Antibody side-chain swaps against Salmonella WcaM

The target is the colanic acid biosynthesis protein WcaM from Salmonella enterica.

Target sequence: MVGEQGGSLHNVTLDVRGSDCVIKGVTMSGFGPVAQIFIGGKEPQVMRNLLIDNITVTHANYAILRQGFHNQMDGARIMHSRFSDLQGDAIEWNVAINDPQHPDFRSPH

Starting antibody Fv, numbered sequentially along each chain: VH: EVQLVESGGSVVQPGRALRLSCAASGITDGIIRMYWVRQAPGKGLEWLGVINTGSGKTYYADSVKGRFTISRDNSKNTLYLQMNSLRIEDTAVYYCAKDELEYLTTFKGMDVWGQGTTVTVSS VL: QSVLTQPRSVSGSPGQSVTISCTGTSSDVRGLSFLSWYQQHPGKAPKFMIYDASKRASGVPDRFSGSKSGNTASLIISGLQAEDEADYYCSSLAKKNRWVFGGGTQLTVL

Here is the predicted structure of the unmutated complex.
């Protein structure tokens, strides 16, 4: 889940499936995957303390895609990152809107 | 499965406004994007815009940006296209379409289409 | 015009194969991301045929196939049948969350 400073990943997806994930100091690219970082799962859970820091994503479709229909994110931070030459959004954060049982984590930063 | 039905097409004069609706029915949990696409008589398909069903973000083709607005009523699974300042060249059949994500692999594109609703702009 | 270029028309005889090309002409469609193919008979809505360049949609016969190489995608129709006579469109995700269609190809079965 964690890349080295200056590491490069091409045509791979980093799949965030738990808490306390750190993605830092990597460069990512490629039009194969939908997203460079995928956040989600099909099972209900609360994922905590996601840190995405100092990444560069270029020549890709999406950088960060969250499918949060059955999960929640508490304490996500995305900082010091660069996104360019994307077909889609840098960050797409899909959450269950108006679900009172799962508090809203839309666009938490 | 998912069915899409457009409505609201009519004959209107240039400069007028018109709102189209697209009702989605069936198993709709997998819908991640909804689109508007039009086809003028004898012409090809023209993508007009998209709404992301989760975030509500919208994006438009340059040809309609500033005149057309896409919105959605999540409680009714209904997509809208508000068309302002209509021109004769907006005459077309208007389709709605939807997309879904194959987990971790790809978006399919416009996998389900409605039957279309006809807008005629004439004086 | 469109940043996806298709031949205006192609033709073939029953039982033969035809190929319809779709070529990206701009950096806006670099990668031909999520390249898809649609079939449209006159007066009908488009039908979803191929996605992600080569995957067949549910219910599409295996005589329809797709491929992508470099900046060109191809729809291949083998064992051509009369009902395959239609217009065919490619589509791809372009920059800034825009989707684009090719100009369309009219297939005639002779």
């Amino acid at each position: 889940m964690v890349g080295e400073q200056g590491g490069s990943l091409h045509n791979v997806t980093l799949d965030v499936r738990g808490s306390d994930c750190v993605i830092k100091g990597v460069t990512m690219s490629g039009f194969g995957p939908v997203a460079q970082i995928f956040i989600g799962g099909k099972e209900p859970q609360v994922m905590r303390n996601l840190l995405i820091d100092n990444i560069t994503v270029t020549h890709a479709n999406y950088a960060i895609l969250r499918q949060g229909f059955h999960n929640q994110m508490d304490g996500a931070r995305i900082m010091h990152s660069r996104f360019s030459d994307l077909q889609g959004d840098a960050i797409e954060w899909n959450v269950a809107i108006n679900d009172p049982q799962h508090p809203d984590f839309r666009s938490p930063h | 499965e998912v069915q899409l039905v457009e409505s609201g097409g009519s004959v209107v004069q240039p400069g007028r406004a018109l709102r189209l609706s697209c009702a989605a029915s069936g198993i709709t949990d997998g819908i991640i994007r909804m689109y508007w696409v039009r086809q003028a008589p004898g012409k090809g398909l023209e993508w007009l815009g998209v709404i992301n069903t989760g975030s509500g973000k919208t994006y438009y083709a340059d040809s309609v940006k500033g005149r057309f607005t896409i919105s959605r009523d999540n409680s009714k699974n209904t997509l809208y296209l508000q068309m302002n300042s209509l021109r004769i060249e907006d005459t077309a059949v208007y389709y709605c379409a939807k997309d879904e994500l194959e987990y971790l692999t790809t978006f399919k594109g416009m996998d389900v289409w409605g039957q279309g609703t006809t807008v005629t702009v004439s004086s | 015009q469109s940043v996806l270029t298709q031949p205006r028309s192609v033709s073939g005889s029953p039982g033969q194969s035809v190929t319809i090309s779709c070529t990206g002409t701009s950096s806006d469609v670099r990668g031909l991301s999520f390249l898809s193919w649609y079939q449209q008979h006159p007066g009908k809505a488009p039908k979803f045929m191929i996605y992600d360049a080569s995957k067949r949609a549910s219910g599409v016969p295996d005589r329809f196939s797709g491929s992508k190489s470099g900046n060109t995608a191809s729809l291949i129709i083998s064992g051509l049948q009369a009902e395959d006579e239609a217009d065919y469109y490619c589509s791809s995700l372009a920059k800034k969350n825009r989707w684009v269609f090719g100009g369309g190809t009219q297939l005639t079965v002779l």

Every structure and binding outcome here is a computed prediction, with no laboratory measurement behind it.

We begin with light-chain p.Gly31Ala + p.Ala94Val, and predicted binding is essentially unchanged. In CDR-L1, Gly31 only grazes target Phe31, whereas alanine has a methyl group and rests against it. In CDR-L3, position 94 stays at the fringe of target Gln87 with either side chain. Heavy-chain Phe107 also picks up target Leu65, and light-chain Leu93 picks up target Tyr62, but the extra packing brings no clear benefit. The starting design remains the current lead.

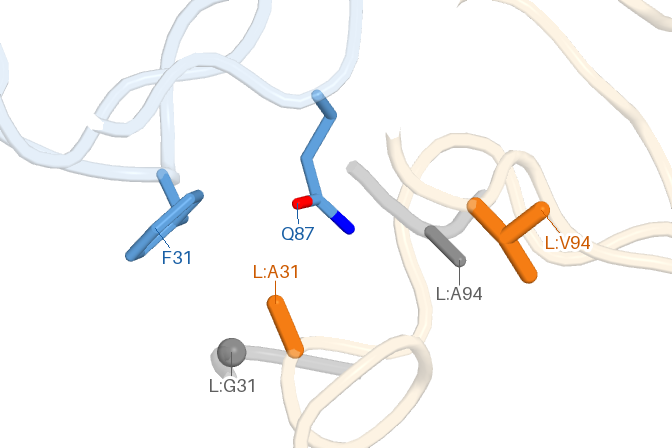
Light-chain p.Gly31Ala + p.Ala94Val beside target Phe31 and Gln87, with old side chains in gray, new ones in orange and target residues in blue. Throughout, dashed lines are the polar contacts of just the one model drawn; some don't hold up in repeat predictions, and the text doesn't count them.

With light-chain p.Leu93Ala, computed binding goes down. This CDR-L3 leucine lies against target Gln87 and hydrogen-bonds to it through its own backbone, while the alanine variant cannot be placed reliably on the target. Alanine has the same backbone groups, so the likely loss is the bulk that seats the loop. We keep leucine.

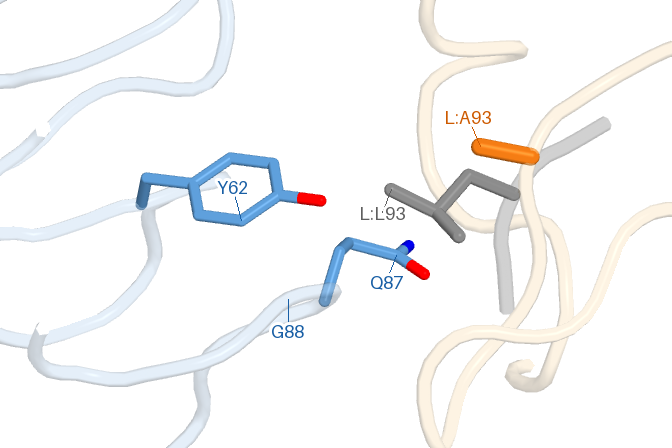
Light-chain p.Leu93Ala with target Tyr62, Gln87 and Gly88.

Next comes heavy-chain p.Arg33Tyr + p.Tyr103Asp, and predicted binding is far weaker. In the current lead, Arg33 of CDR-H1 forms a salt bridge with target Glu92 and a hydrogen bond with target Tyr62, while Tyr103 of CDR-H3 leans on target Phe38 and Lys42. The variant has no dependable bound structure. One swap removes a positive charge and the other replaces an aromatic ring with an acid; either could matter, and both are dropped.

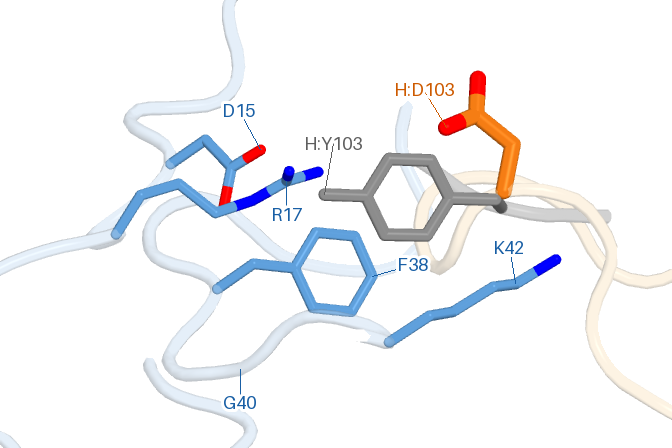
Heavy-chain p.Tyr103Asp near target Asp15, Arg17, Phe38 and Lys42.

Light-chain p.Phe34Arg is predicted to diminish binding. The CDR-L1 phenylalanine sits against target Val34 and Asn61, and with arginine the model settles on no trustworthy arrangement. A flexible, charged side chain is probably a poor substitute for a flat, nonpolar ring on this patch. Phenylalanine stays.

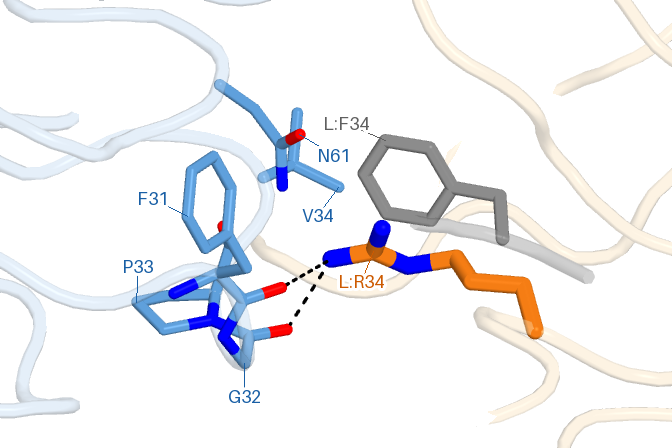
Light-chain p.Phe34Arg alongside target Phe31, Pro33, Val34 and Asn61.

Heavy-chain p.Asn52Gln leaves computed binding about level. In CDR-H2, asparagine hydrogen-bonds to target Glu92. Glutamine, longer by one methylene, bonds to target Asp89 instead and lies against Glu92. Heavy-chain Phe107 again gains target Leu65, and light-chain Leu93 gains target Tyr62. Exchanging one acidic partner for another looks like an even trade, and the swap is not carried forward.

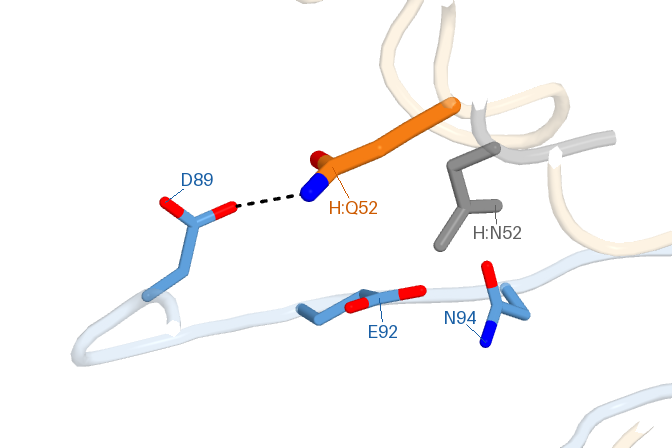
Heavy-chain p.Asn52Gln among target Asp89, Glu92 and Asn94.

Now take heavy-chain p.Tyr103Ser + light-chain p.Gly31Ser, a pair predicted to stabilize the complex. Heavy-chain position 103 gives up its packing with target Phe38 and Lys42, and the serine merely brushes target Val34. Light-chain Ser31 presses against target Phe31, which glycine hardly reached, and makes a backbone hydrogen bond to target Gln87.

The antibody also shifts on the target. In the heavy chain, Asp29 gains a hydrogen bond to target His70, Arg33 adds packing with target Tyr62 as Phe107 loses it, and Leu104 bonds backbone to backbone with target Val34. Removing a bulky ring may let CDR-H3 settle differently, but neither swap is tested alone, so the credit belongs to the pair. This variant becomes the current lead.

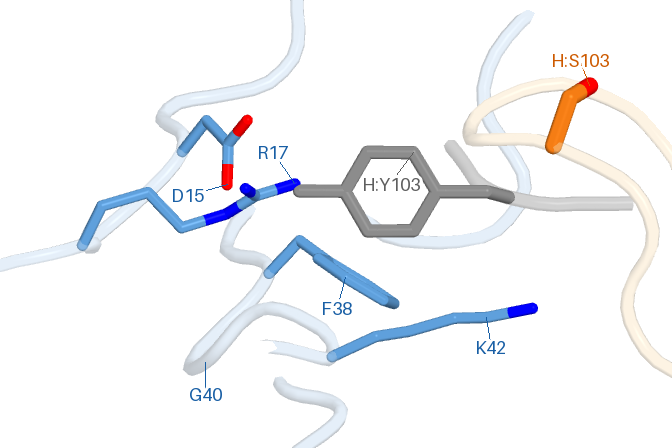
Heavy-chain p.Tyr103Ser near target Asp15, Arg17, Phe38 and Lys42.

The variant light-chain p.Val29Tyr + p.Leu93Thr is less likely to bind, by the model. Val29 in CDR-L1 skims target Gln87, and tyrosine finds no lasting partner. Leu93 now packs with target Tyr62 and Gln87 and retains its backbone bond to the latter, whereas threonine only just reaches Gln87. Light-chain Ser31 and Ser33 lose target Phe31 and Asn61, respectively. In the heavy chain, Tyr59 loses packing with target Asp89, although Asn52 gains a bond there and Phe107 regains target Tyr62. The result fits the earlier cost of shortening Leu93, but the tyrosine may contribute too. Neither swap is kept.

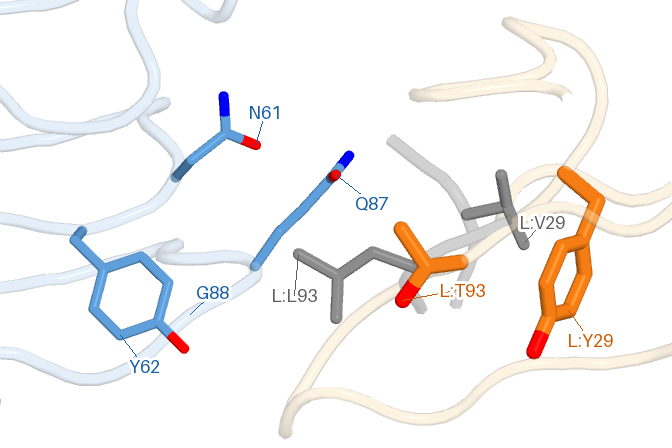
Light-chain p.Val29Tyr + p.Leu93Thr with target Asn61, Tyr62, Gln87 and Gly88.

Heavy-chain p.Gly54His is predicted to destabilize the complex. This CDR-H2 glycine lightly touches target Trp93, Asn94 and Val95. Histidine instead meets target Phe69, as does heavy-chain Ile32. Meanwhile, heavy-chain Asp29 loses its bond to target His70, and heavy-chain Arg33 and Asn52 lose their packing with target Tyr62 and Glu92, respectively. The ring seems to gain its contact by disturbing its neighbours, and we stay with glycine.

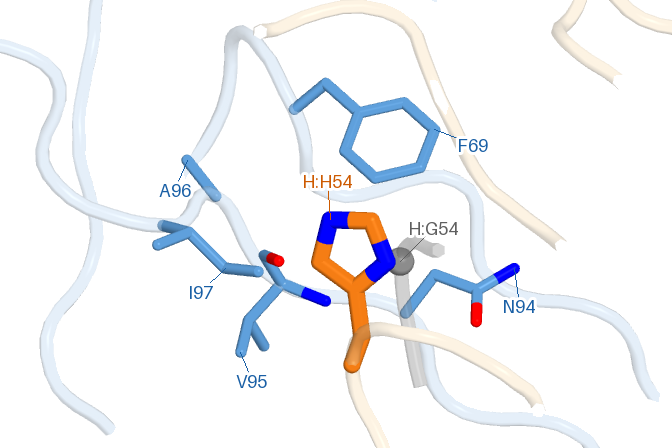
Heavy-chain p.Gly54His beside target Phe69, Asn94, Val95 and Ile97.

With light-chain p.Phe34Tyr, computed binding goes down sharply. Phenylalanine rests on target Val34 and Asn61, and adding just a hydroxyl leaves the model unable to position the antibody with confidence. Perhaps that oxygen lacks room, or is buried without a hydrogen-bonding partner. Together with the arginine result, this suggests a site that prefers a nonpolar ring. The current lead stands.

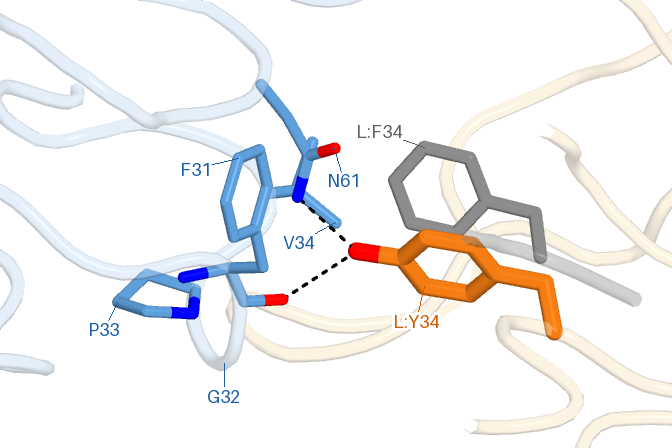
Light-chain p.Phe34Tyr alongside target Phe31, Pro33, Val34 and Asn61.

Light-chain p.Arg30Lys is predicted to boost binding. In the current lead, this CDR-L1 arginine lies against target Phe31, Asp85 and Gln87, with a salt bridge to Asp85 and a backbone hydrogen bond to Gln87. Lysine keeps the positive charge but holds no persistent contact with the target, and heavy-chain Tyr59 loses its packing with target Asp89. The contacts therefore do not explain the gain. Lysine is carried forward into the current lead.

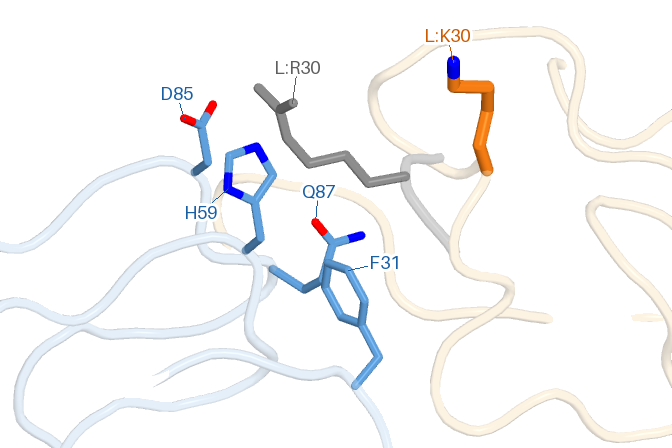
Light-chain p.Arg30Lys with target Phe31, His59, Asp85 and Gln87.

For heavy-chain p.Gly54Ile + light-chain p.Ala94Tyr, predicted binding is much weaker. Both original residues are small and make only glancing contact, the glycine with target Asn94 and Val95 and the alanine with target Gln87. With both enlarged, no reliable complex emerges. Crowding at heavy-chain position 54 would agree with the histidine result, though we cannot separate it from the effect of the tyrosine. Both swaps are set aside.

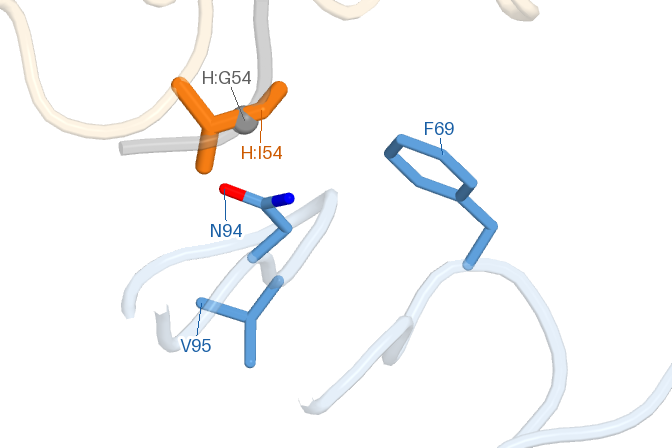
Heavy-chain p.Gly54Ile beside target Phe69, Asn94 and Val95.

Heavy-chain p.Arg33Leu makes the antibody far less likely to bind, by the model. Arginine pairs with target Glu92 while both packing against and hydrogen-bonding to target Tyr62. Leucine can supply neither the charge nor the hydrogen bond, and the variant's placement is uncertain. Since this swap comes alone, it points to position 33 as an anchor that hydrophobic bulk does not satisfy. The current lead is unchanged.

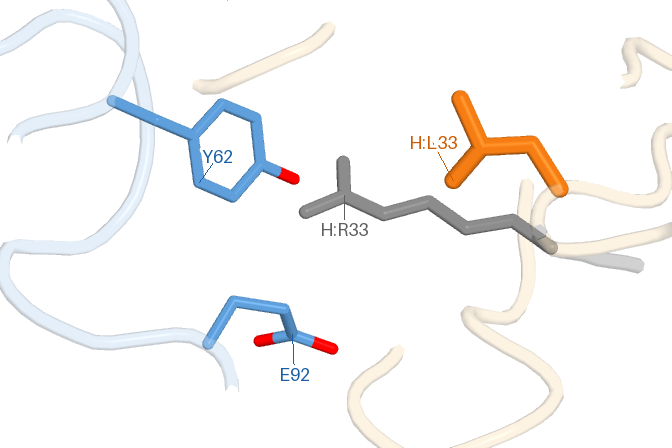
Heavy-chain p.Arg33Leu with target Tyr62 and Glu92.

With heavy-chain p.Arg33Lys, computed binding goes up. Lysine preserves the salt bridge to target Glu92 and the packing with target Tyr62, but drops the hydrogen bond to that tyrosine. Heavy-chain Tyr59 also recovers its packing with target Asp89. Set beside the leucine variant and the pair containing tyrosine here, this suggests that a positive charge on a long side chain is what counts, and that the bond to Tyr62 is dispensable. The swap is kept.

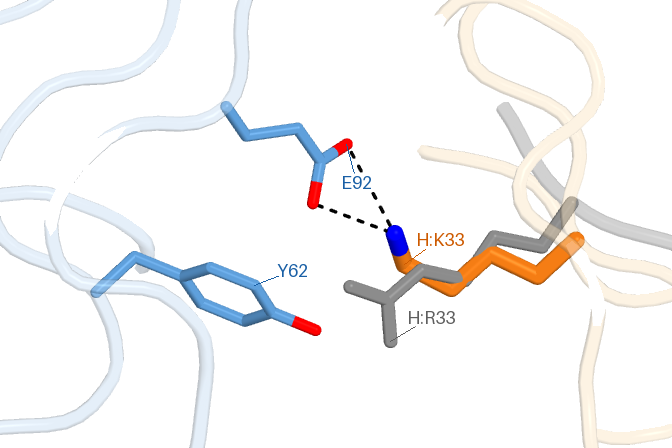
Heavy-chain p.Arg33Lys with target Tyr62 and Glu92.

Light-chain p.Asn97Lys gives weaker predicted binding. The CDR-L3 asparagine bonds backbone to backbone with target Gln87, sits against target Gly88 and hydrogen-bonds to target Asp89. Lysine keeps the Gln87 and Gly88 contacts, and packs against Asp89 while forming a salt bridge with it. Heavy-chain Tyr59, however, loses its packing with that aspartate. The same loss accompanied an improvement earlier, so the contacts give no clear explanation. We retain asparagine.

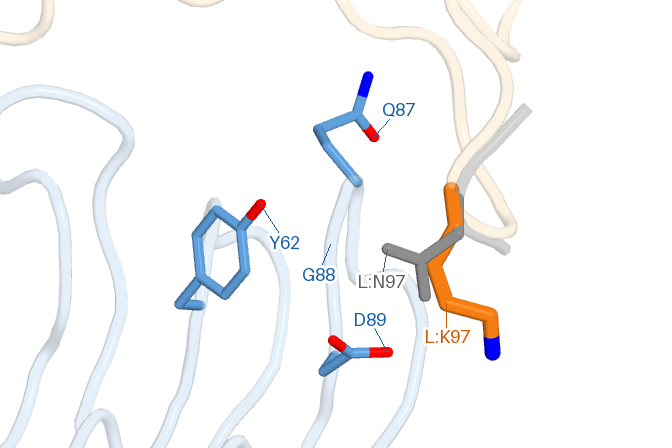
Light-chain p.Asn97Lys among target Tyr62, Gln87, Gly88 and Asp89.

The best design overall carries heavy-chain p.Arg33Lys + p.Tyr103Ser and light-chain p.Arg30Lys + p.Gly31Ser. Its predicted binding is far stronger than that of the starting design, and its interface is modelled with moderate confidence.

Final sequence: VH: EVQLVESGGSVVQPGRALRLSCAASGITDGIIKMYWVRQAPGKGLEWLGVINTGSGKTYYADSVKGRFTISRDNSKNTLYLQMNSLRIEDTAVYYCAKDELESLTTFKGMDVWGQGTTVTVSS VL: QSVLTQPRSVSGSPGQSVTISCTGTSSDVKSLSFLSWYQQHPGKAPKFMIYDASKRASGVPDRFSGSKSGNTASLIISGLQAEDEADYYCSSLAKKNRWVFGGGTQLTVL

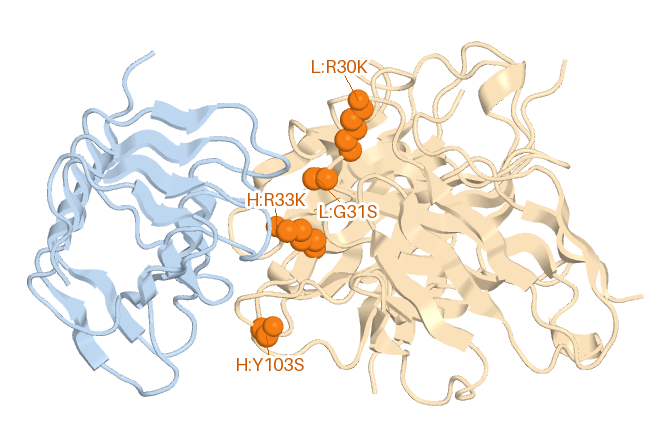
The whole final complex, with the target in pale blue, the antibody in pale orange and the side chains that differ from the start as orange spheres.

So what does this target want from a binder? On the heavy chain, the predictions favor a long, positive side chain at position 33, with lysine ahead of arginine, to engage target Glu92 and Tyr62. Nearby, position 52 accepts either asparagine or glutamine, Tyr59 hydrogen-bonds to target Asp89, and glycine is preferred at position 54, where it finally bonds to the backbone of target Val95. Heavy-chain Ile31, Leu101, Leu104 and Phe107 supply nonpolar packing across target Val34, Phe38, Tyr62, Leu65 and Phe69, although no swap tests them.

On the light chain, the predictions favor phenylalanine at position 34 against target Val34, Asn61 and Tyr62, leucine at 93 against target Tyr62 and Gln87, and asparagine at 97 beside target Asp89. Backbone hydrogen bonds from CDR-L1 and CDR-L3 converge on target Gln87, while light-chain Lys95 pairs with target Asp85. Lysine is preferred at light-chain 30 for reasons the contacts leave open, and the serines at light-chain 31 and heavy-chain 103 are favored as a pair.

The predictions argue against removing the charge at heavy-chain 33, adding bulk at heavy-chain 54, shortening light-chain 93, or putting a hydroxyl or a positive charge at light-chain 34. They also disfavor lysine at light-chain 97, even though it makes a new salt bridge.